Biochemist: The target is a bacterial DUF721 domain-containing protein, and the binder is a nanobody, both numbered sequentially along the chain.

Target: MKHIKEAVETFIKKARIGERQEERFIADNWEKIVGSKAGSMTKPFKFKDGKLFVSVENSVAMGEAVYVKKAMIESINRAFKEKKVKEIIMRIEQ

Starting nanobody: DVQLVESGGGLVQPGGSLRLSCAASESIISKNAMAWYRQGPGEQRELVAVIFVNGIILYADSVKGRFTISRDNAKNMVYLLMSNLRPEDTAVYYCNRMMEEPWGQGTQVTVSS

The predicted pose of the binder on its target:
């Protein structure tokens, strides 16, 4: 029992380290992925369980971001060369 | 200030083709997601196509398979090749960076027999 619990806890820590690295990669490369203008209107702030959380500056930018969400996911995953992002969750910045 | 100028519109018959051009005054095409939009009579503006920095493309369902977006970074140009045009494609077409305002004057495309 104790060995199994320790193995599971170690796996969870390694998975979280990978998620933080992926989150940092997305944040550091955001403008290169979405472009300079779109990057000024949006900000990724969390990546967990395949979900990327993005704040959007205003309702106009939100409308366009929602419409192109699928293509944004494809663009990000191309940079990873793997399907890391499964969904983008957007909210208007307060 | 960056200017984007659309051209290549005109009057065509149904089933015809046109190529729209978008010229940038500065070297911005390679650094941005570039998009074509359109606004028909009495309609709201809609996204027609977008090309992302890394070459990923999205088309509106209404034009998929008929329109092709492309760009030439060396020439600071974005293009929209429109094939098999329909009366409902009649609109003023605009080019811009994704999420950018304000928009230019656009170029008129009229599809009529």
């Amino acid at each position: 029992m104790k060995h199994i619990k320790e193995a599971v806890e170690t796996f969870i820590k390694k998975a979280r380290i990978g998620e933080r690295q992926e989150e940092r990669f997305i944040a550091d490369n955001w403008e290169k992925i979405v472009g300079s203008k779109a990057g000024s209107m949006t900000k990724p702030f969390k990546f967990k369980d395949g979900k990327l959380f993005v704040s959007v500056e205003n309702s106009v930018a939100m409308g366009e971001a929602v419409y192109v969400k699928k293509a944004m996911i494809e663009s990000i995953n191309r940079a990873f060369k793997e399907k890391k992002v499964k969904e983008i969750i957007m909210r208007i910045e307060q | 200030d960056v200017q984007l100028v659309e051209s290549g519109g005109g009057l065509v018959q149904p089933g015809g083709s046109l190529r729209l051009s978008c010229a940038a005054s500065e070297s911005i095409i390679s650094k941005n997601a570039m998009a074509w939009y359109r606004q028909g009579p009495g309609e709201q503006r809609e996204l027609v196509a977008v090309i992302f920095v890394n070459g990923i493309i999205l088309y509106a369902d209404s034009v998929k398979g008929r329109f092709t977006i492309s760009r030439d970074n060396a020439k600071n140009m974005v293009y929209l090749l429109m094939s098999n045009l329909r009366p409902e494609d009649t609109a003023v077409y605009y080019c811009n960076r994704m999420m950018e305002e304000p928009w230019g004057q656009g170029t008129q495309v009229t599809v009529s027999s």

Where is the site?

Structural biologist: It is mostly helical, spanning target residues K32 to T42 and V60 to R78. Every structure, gain, loss and neutral effect here is computed rather than measured.

Biochemist: Binder V53, in CDR2, only grazes target K32 to G35. How does V53E affect affinity?

Structural biologist: Predicted affinity falls sharply, and no reliable pose emerges. A charge probably sits badly beside the target's hydrophobic I33 and V34. The starting design remains the reference, our best so far.

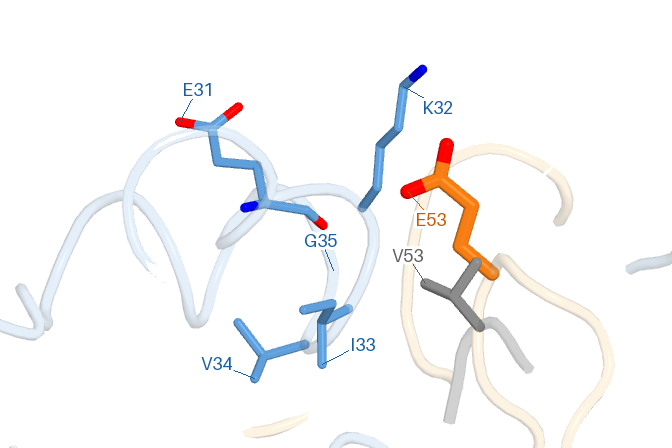
V53E near target K32 to G35, with the old side chain gray, the new orange and target residues blue. Only one of the repeated predictions is pictured each time, with dashes for its possible hydrogen bonds; only those that persist from model to model count as bonds in the text.

Biochemist: In CDR1, N32 hydrogen-bonds to the backbone of target S36 and K37, while A33 brushes V34 and G35. Say we introduce N32L and A33Y: gain, loss or no change?

Structural biologist: A large predicted loss, without a dependable pose. Leucine's side chain cannot hydrogen-bond and tyrosine may be too bulky, but either could be responsible.

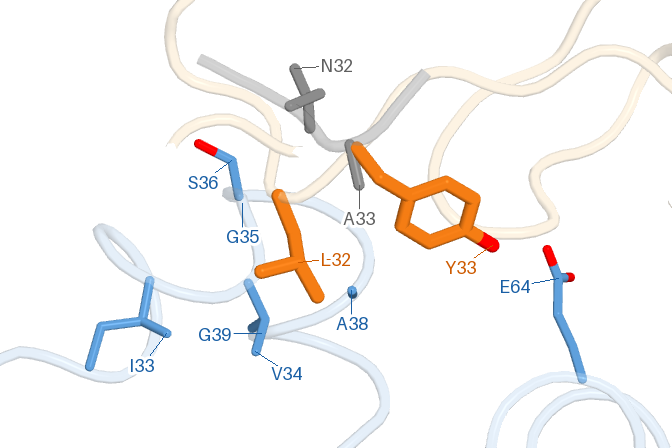
N32L and A33Y, laid onto the earlier pose, near target V34 to S36.

Biochemist: I56, in CDR2, rests against target A71, E74, S75 and R78. Is I56V a help, a hindrance or neither?

Structural biologist: A predicted help, and the new reference. Valine keeps all those partners, and binder N32 gains a hydrogen bond to target S36. The local contacts don't explain the gain.

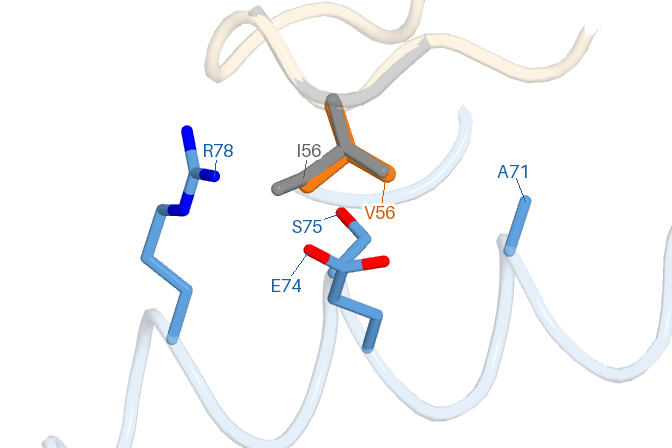
I56V with target A71, E74, S75 and R78.

Biochemist: Given A33's slight contact with target V34 and G35, does A33T enhance binding?

Structural biologist: Yes, in the prediction, so we keep it. Threonine hydrogen-bonds to the target's V34 backbone, although binder N32 loses its new bond. A small side chain with a hydroxyl seems to suit this exposed backbone.

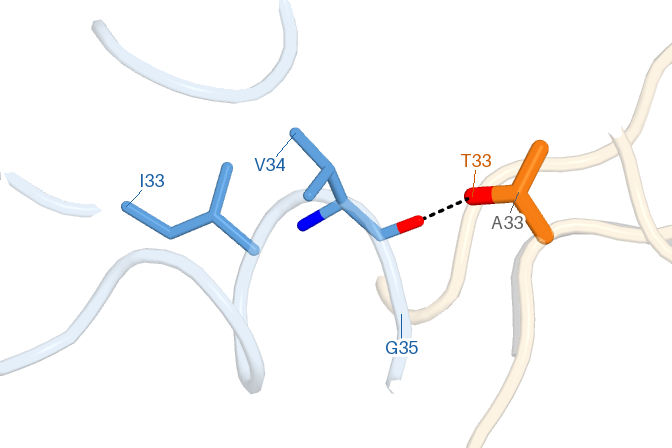
A33T with target I33, V34 and G35.

Biochemist: L58, in CDR2, lies against target Y67 and A71. What is the effect of L58N?

Structural biologist: Nothing discernible is predicted, so leucine stays. Asparagine contacts target V68 and A71, and binder V50 picks up V68, which may offset losing Y67.

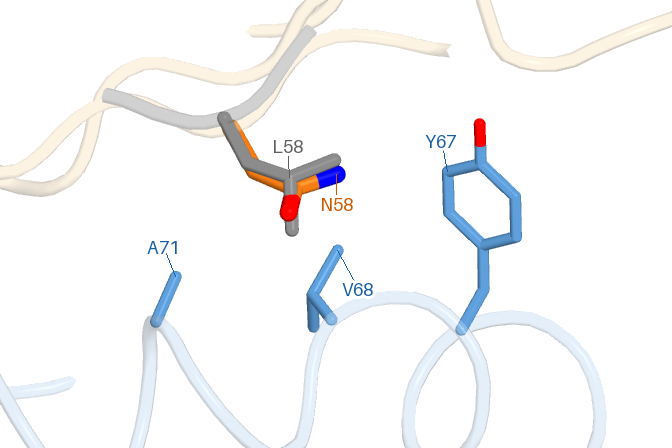
L58N with target Y67, V68 and A71.

Biochemist: T33 bonds to the target's V34 backbone, and F52, in CDR2, nestles against target V68, A71, M72 and S75. Do we gain or lose with T33A plus F52Y?

Structural biologist: We lose heavily in the model, which finds no convincing pose. Alanine at 33 allowed a pose before, so I suspect the tyrosine hydroxyl in a largely nonpolar patch, though this pair doesn't isolate it.

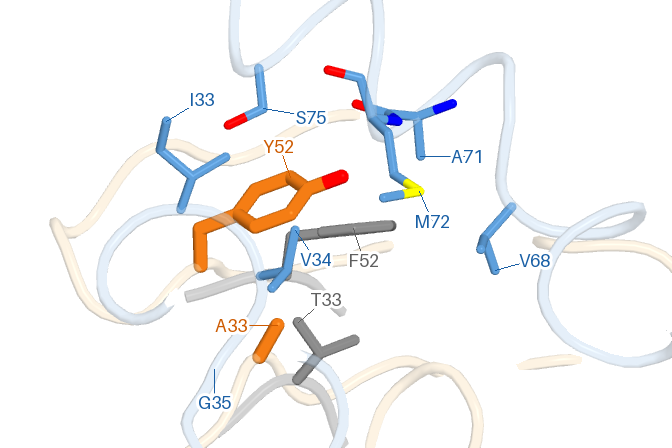
T33A and F52Y with target V34, V68, A71 and M72.

Biochemist: And your verdict on F52Q alone, against that same patch?

Structural biologist: A severe predicted hindrance, again with no trustworthy pose. Polar, flexible glutamine presumably cannot replace the ring's broad hydrophobic surface.

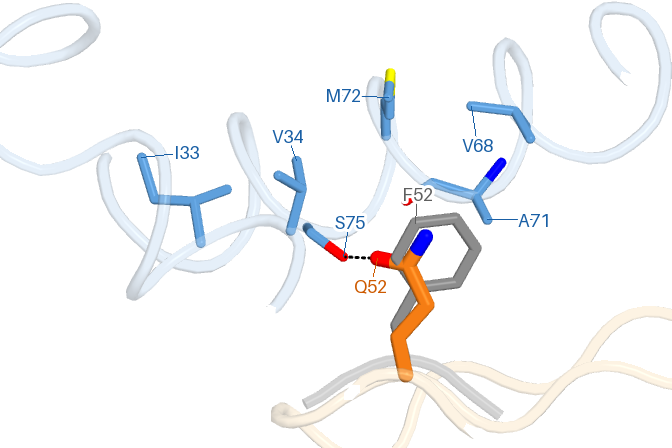
F52Q with target V68, A71, M72 and S75.

Biochemist: R97, in CDR3, leans on target K37. Is binding enhanced by R97L?

Structural biologist: No, predicted binding is essentially unaltered. Leucine still touches K37, and binder E100 forms a salt bridge with that lysine. Arginine's charge appears dispensable.

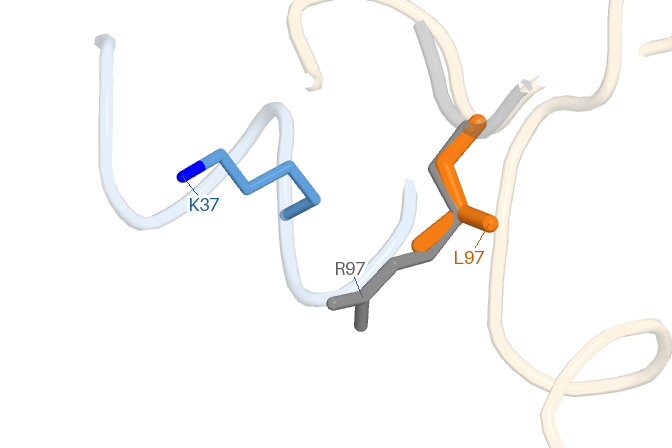
R97L with target K37.

Biochemist: The reference still has arginine against target K37. Evaluate R97I.

Structural biologist: No discernible effect on computed affinity. The K37 contact persists and the E100 salt bridge appears again. Several side chains can apparently rest along the lysine, so arginine stays.

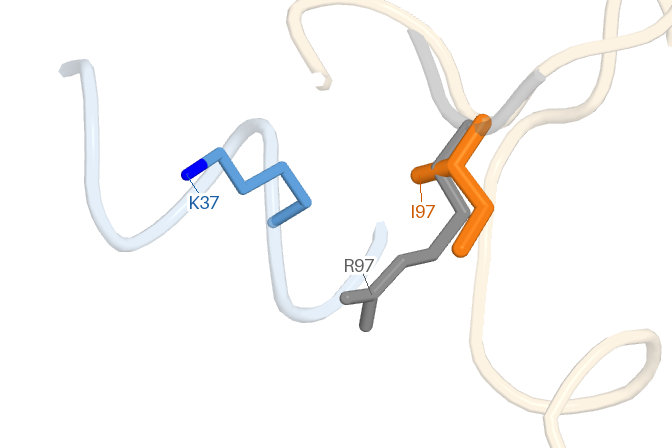
R97I with target K37.

Biochemist: Say we put F52W against target V68, A71, M72 and S75, where the phenylalanine sits. Gain, loss or no change?

Structural biologist: A large predicted loss. Tryptophan reaches the same residues, so contacts alone don't explain it. Together with the other substitutions, it suggests that the patch selects for phenylalanine's size and shape as well as hydrophobicity.

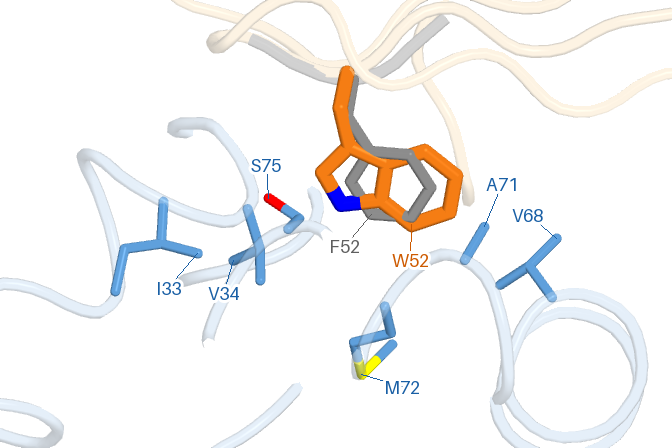
F52W with target V68, A71, M72 and S75.

Biochemist: V53 skims target K32 to G35, and M98, in CDR3, contacts target E64 and V68. Do V53P and M98L together help or hinder?

Structural biologist: They are predicted to help, and both join the reference. Proline settles against target I33 and V34, while leucine keeps methionine's partners. Binder F52 now reaches target V34, and N32 regains its extra bond to S36. Proline may steady the loop, but neither mutation can take the credit alone.

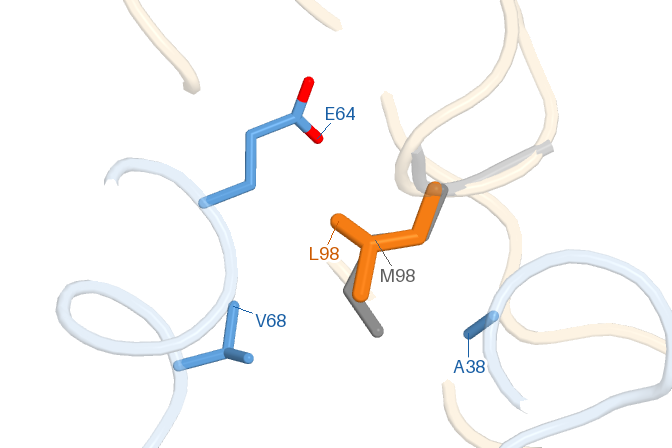
M98L with target A38, E64 and V68.

Biochemist: N54, in CDR2, presses on target S75 and hydrogen-bonds to its side chain and backbone, while its own backbone bonds to target R78. Does N54S enhance binding?

Structural biologist: No, the prediction hardly moves, and asparagine stays. Serine retains bonds to the S75 side chain and R78, which may suffice, even though binder L58 loses touch with target V68.

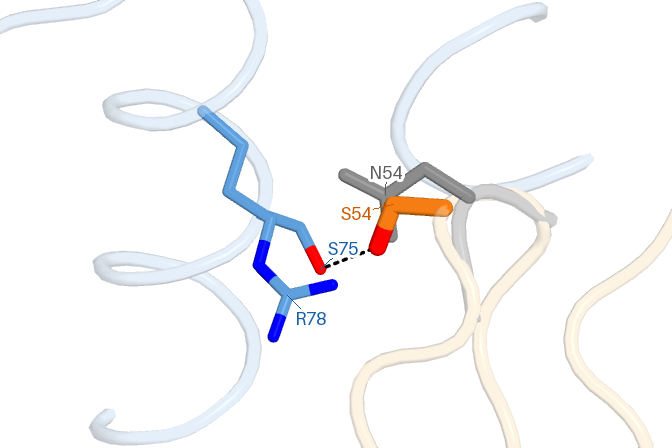
N54S with target S75 and R78.

Biochemist: N32 bonds to target S36 and K37, and L98 contacts target E64 and V68. Evaluate N32S with L98E.

Structural biologist: Predicted affinity drops steeply, leaving no credible pose. Serine may be too short for asparagine's bonds, and glutamate may be repelled by target E64. We can't separate the two.

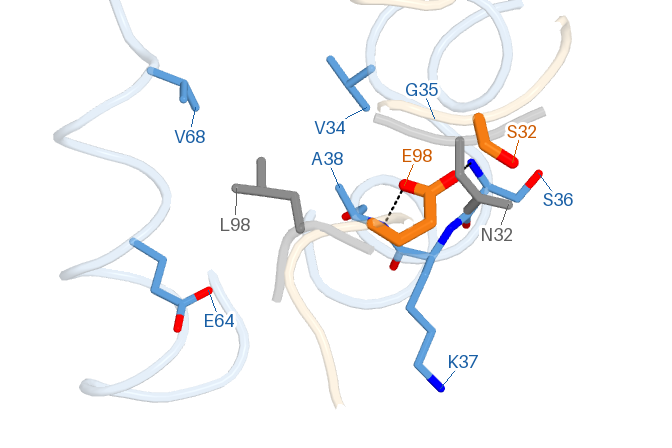
N32S and L98E with target S36, K37, E64 and V68.

Biochemist: L58 now lies against target Y67 and V68. Would L58Y be a gain or a loss?

Structural biologist: No real change is predicted, so it isn't adopted. Tyrosine keeps both partners, but binder L47 loses target Y67 and binder L98 loses V68. The ring may simply take over from its neighbours.

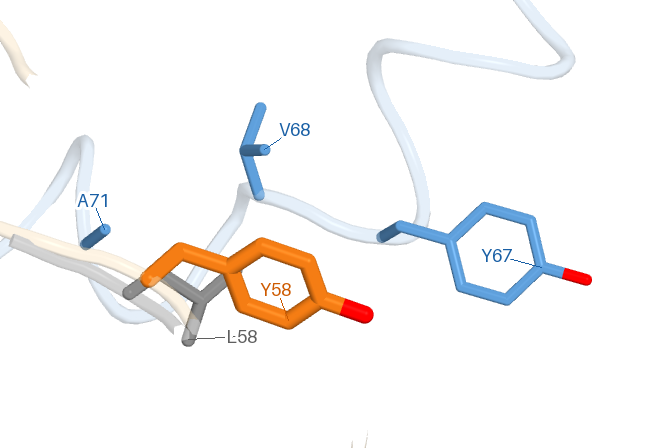
L58Y with target Y67, V68 and A71.

Biochemist: L58 and L98 share target V68, and touch Y67 and E64 respectively. What is your verdict on L58E with L98I?

Structural biologist: A predicted hindrance. Glutamate shifts to target A71, touching it and bonding to its backbone, while isoleucine contacts target A38 instead. Both leave V68, a plausible cost, though their shares are unknown.

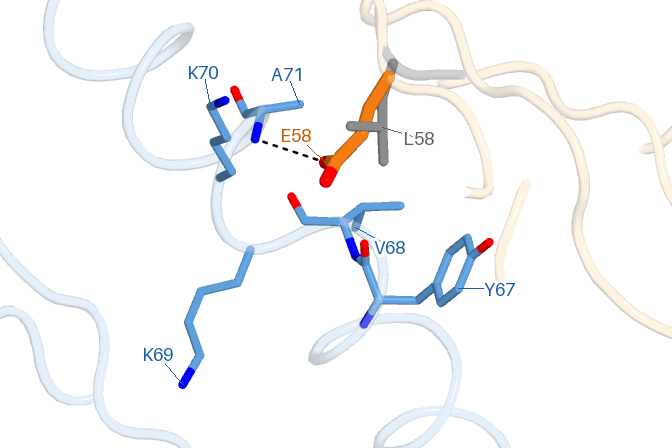
L58E with target Y67, V68 and A71.

Biochemist: T33 bonds to the target's V34 backbone, and P53 sits against target I33 and V34. Is binding enhanced by T33E with P53S?

Structural biologist: No, it is greatly diminished in the prediction, and the pose is uncertain. Glutamate lacks threonine's hydrogen-bond donor and serine offers less nonpolar surface, so either might unsettle this corner.

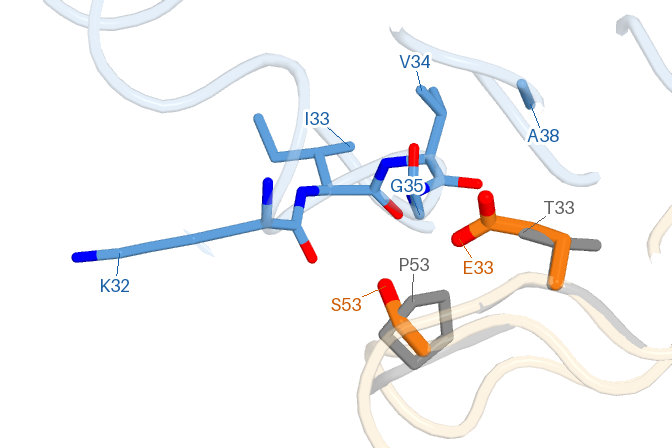
T33E and P53S, laid onto the earlier pose, near target I33 to G35.

Biochemist: E100, in CDR3, rests on target K37. What does E100M do to affinity?

Structural biologist: Nothing discernible in the model, so glutamate stays. Methionine also touches K37, while binder K31 gains a backbone bond to target S36 and N32 loses its extra one there. The salt bridge, which comes and goes between models, seems inessential.

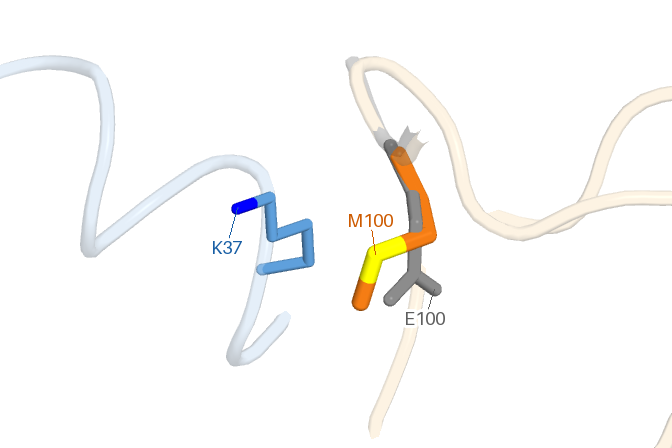
E100M with target K37.

Biochemist: V50, in CDR2, touches target V68. Say we make V50I: gain, loss or no change?

Structural biologist: A predicted loss. Isoleucine still touches V68, but binder F52 no longer does. The added methyl group may nudge that ring out of position.

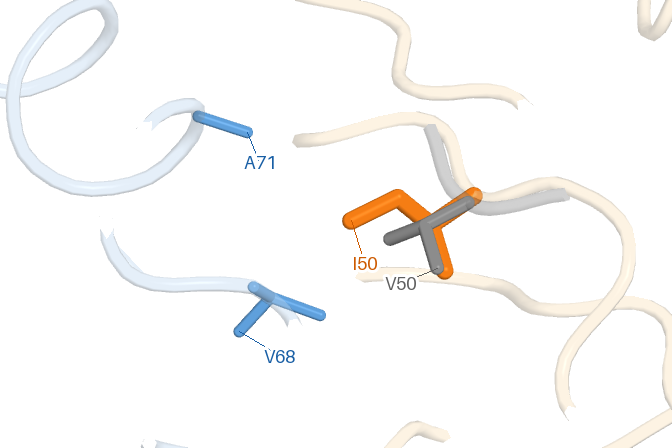
V50I with target V68 and A71.

Biochemist: Which design comes out best across the rounds?

Structural biologist: The one carrying A33T, V53P, I56V and M98L. It is predicted to bind far better than the start, with a confidently modelled interface.

Its sequence: DVQLVESGGGLVQPGGSLRLSCAASESIISKNTMAWYRQGPGEQRELVAVIFPNGVILYADSVKGRFTISRDNAKNMVYLLMSNLRPEDTAVYYCNRLMEEPWGQGTQVTVSS

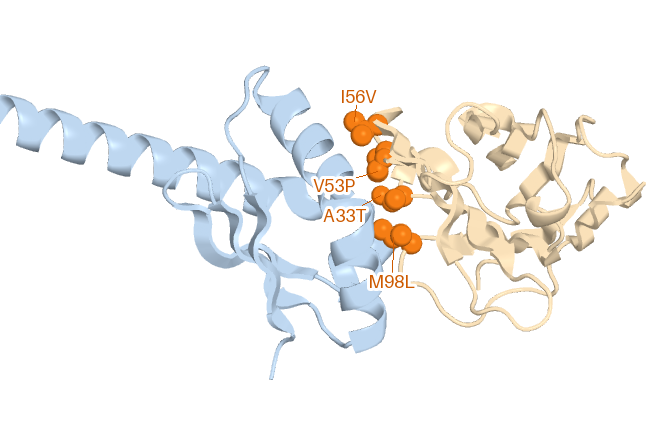
The final complex, with the target pale blue, the binder pale orange and side chains that differ from the start as orange spheres.

Biochemist: So what does this target want from a binder?

Structural biologist: The predictions favor phenylalanine at binder position 52, against target V34, V68, A71, M72 and S75, with compact valines at 50 and 56. Along the target's V34 to K37 backbone, they favor hydrogen bonds from threonine at 33 and asparagine at 32. Proline at 53 and leucine at 98 are favored as a pair, supplying nonpolar contact with target I33, V34 and V68.

Binder Y37 bonds to target E64, L47 touches Y67, and M99 spans A38, M41, T42, A61 and A65, though their importance is untested. Position 54 accepts either small polar residue tried, and 58, 97 and 100 tolerate some variety.

The predictions argue against replacing F52, enlarging V50 or putting glutamate at 53. Glutamate at 33, 58 or 98, tyrosine at 33 and replacements for N32 also look risky, but that evidence comes only from paired mutations.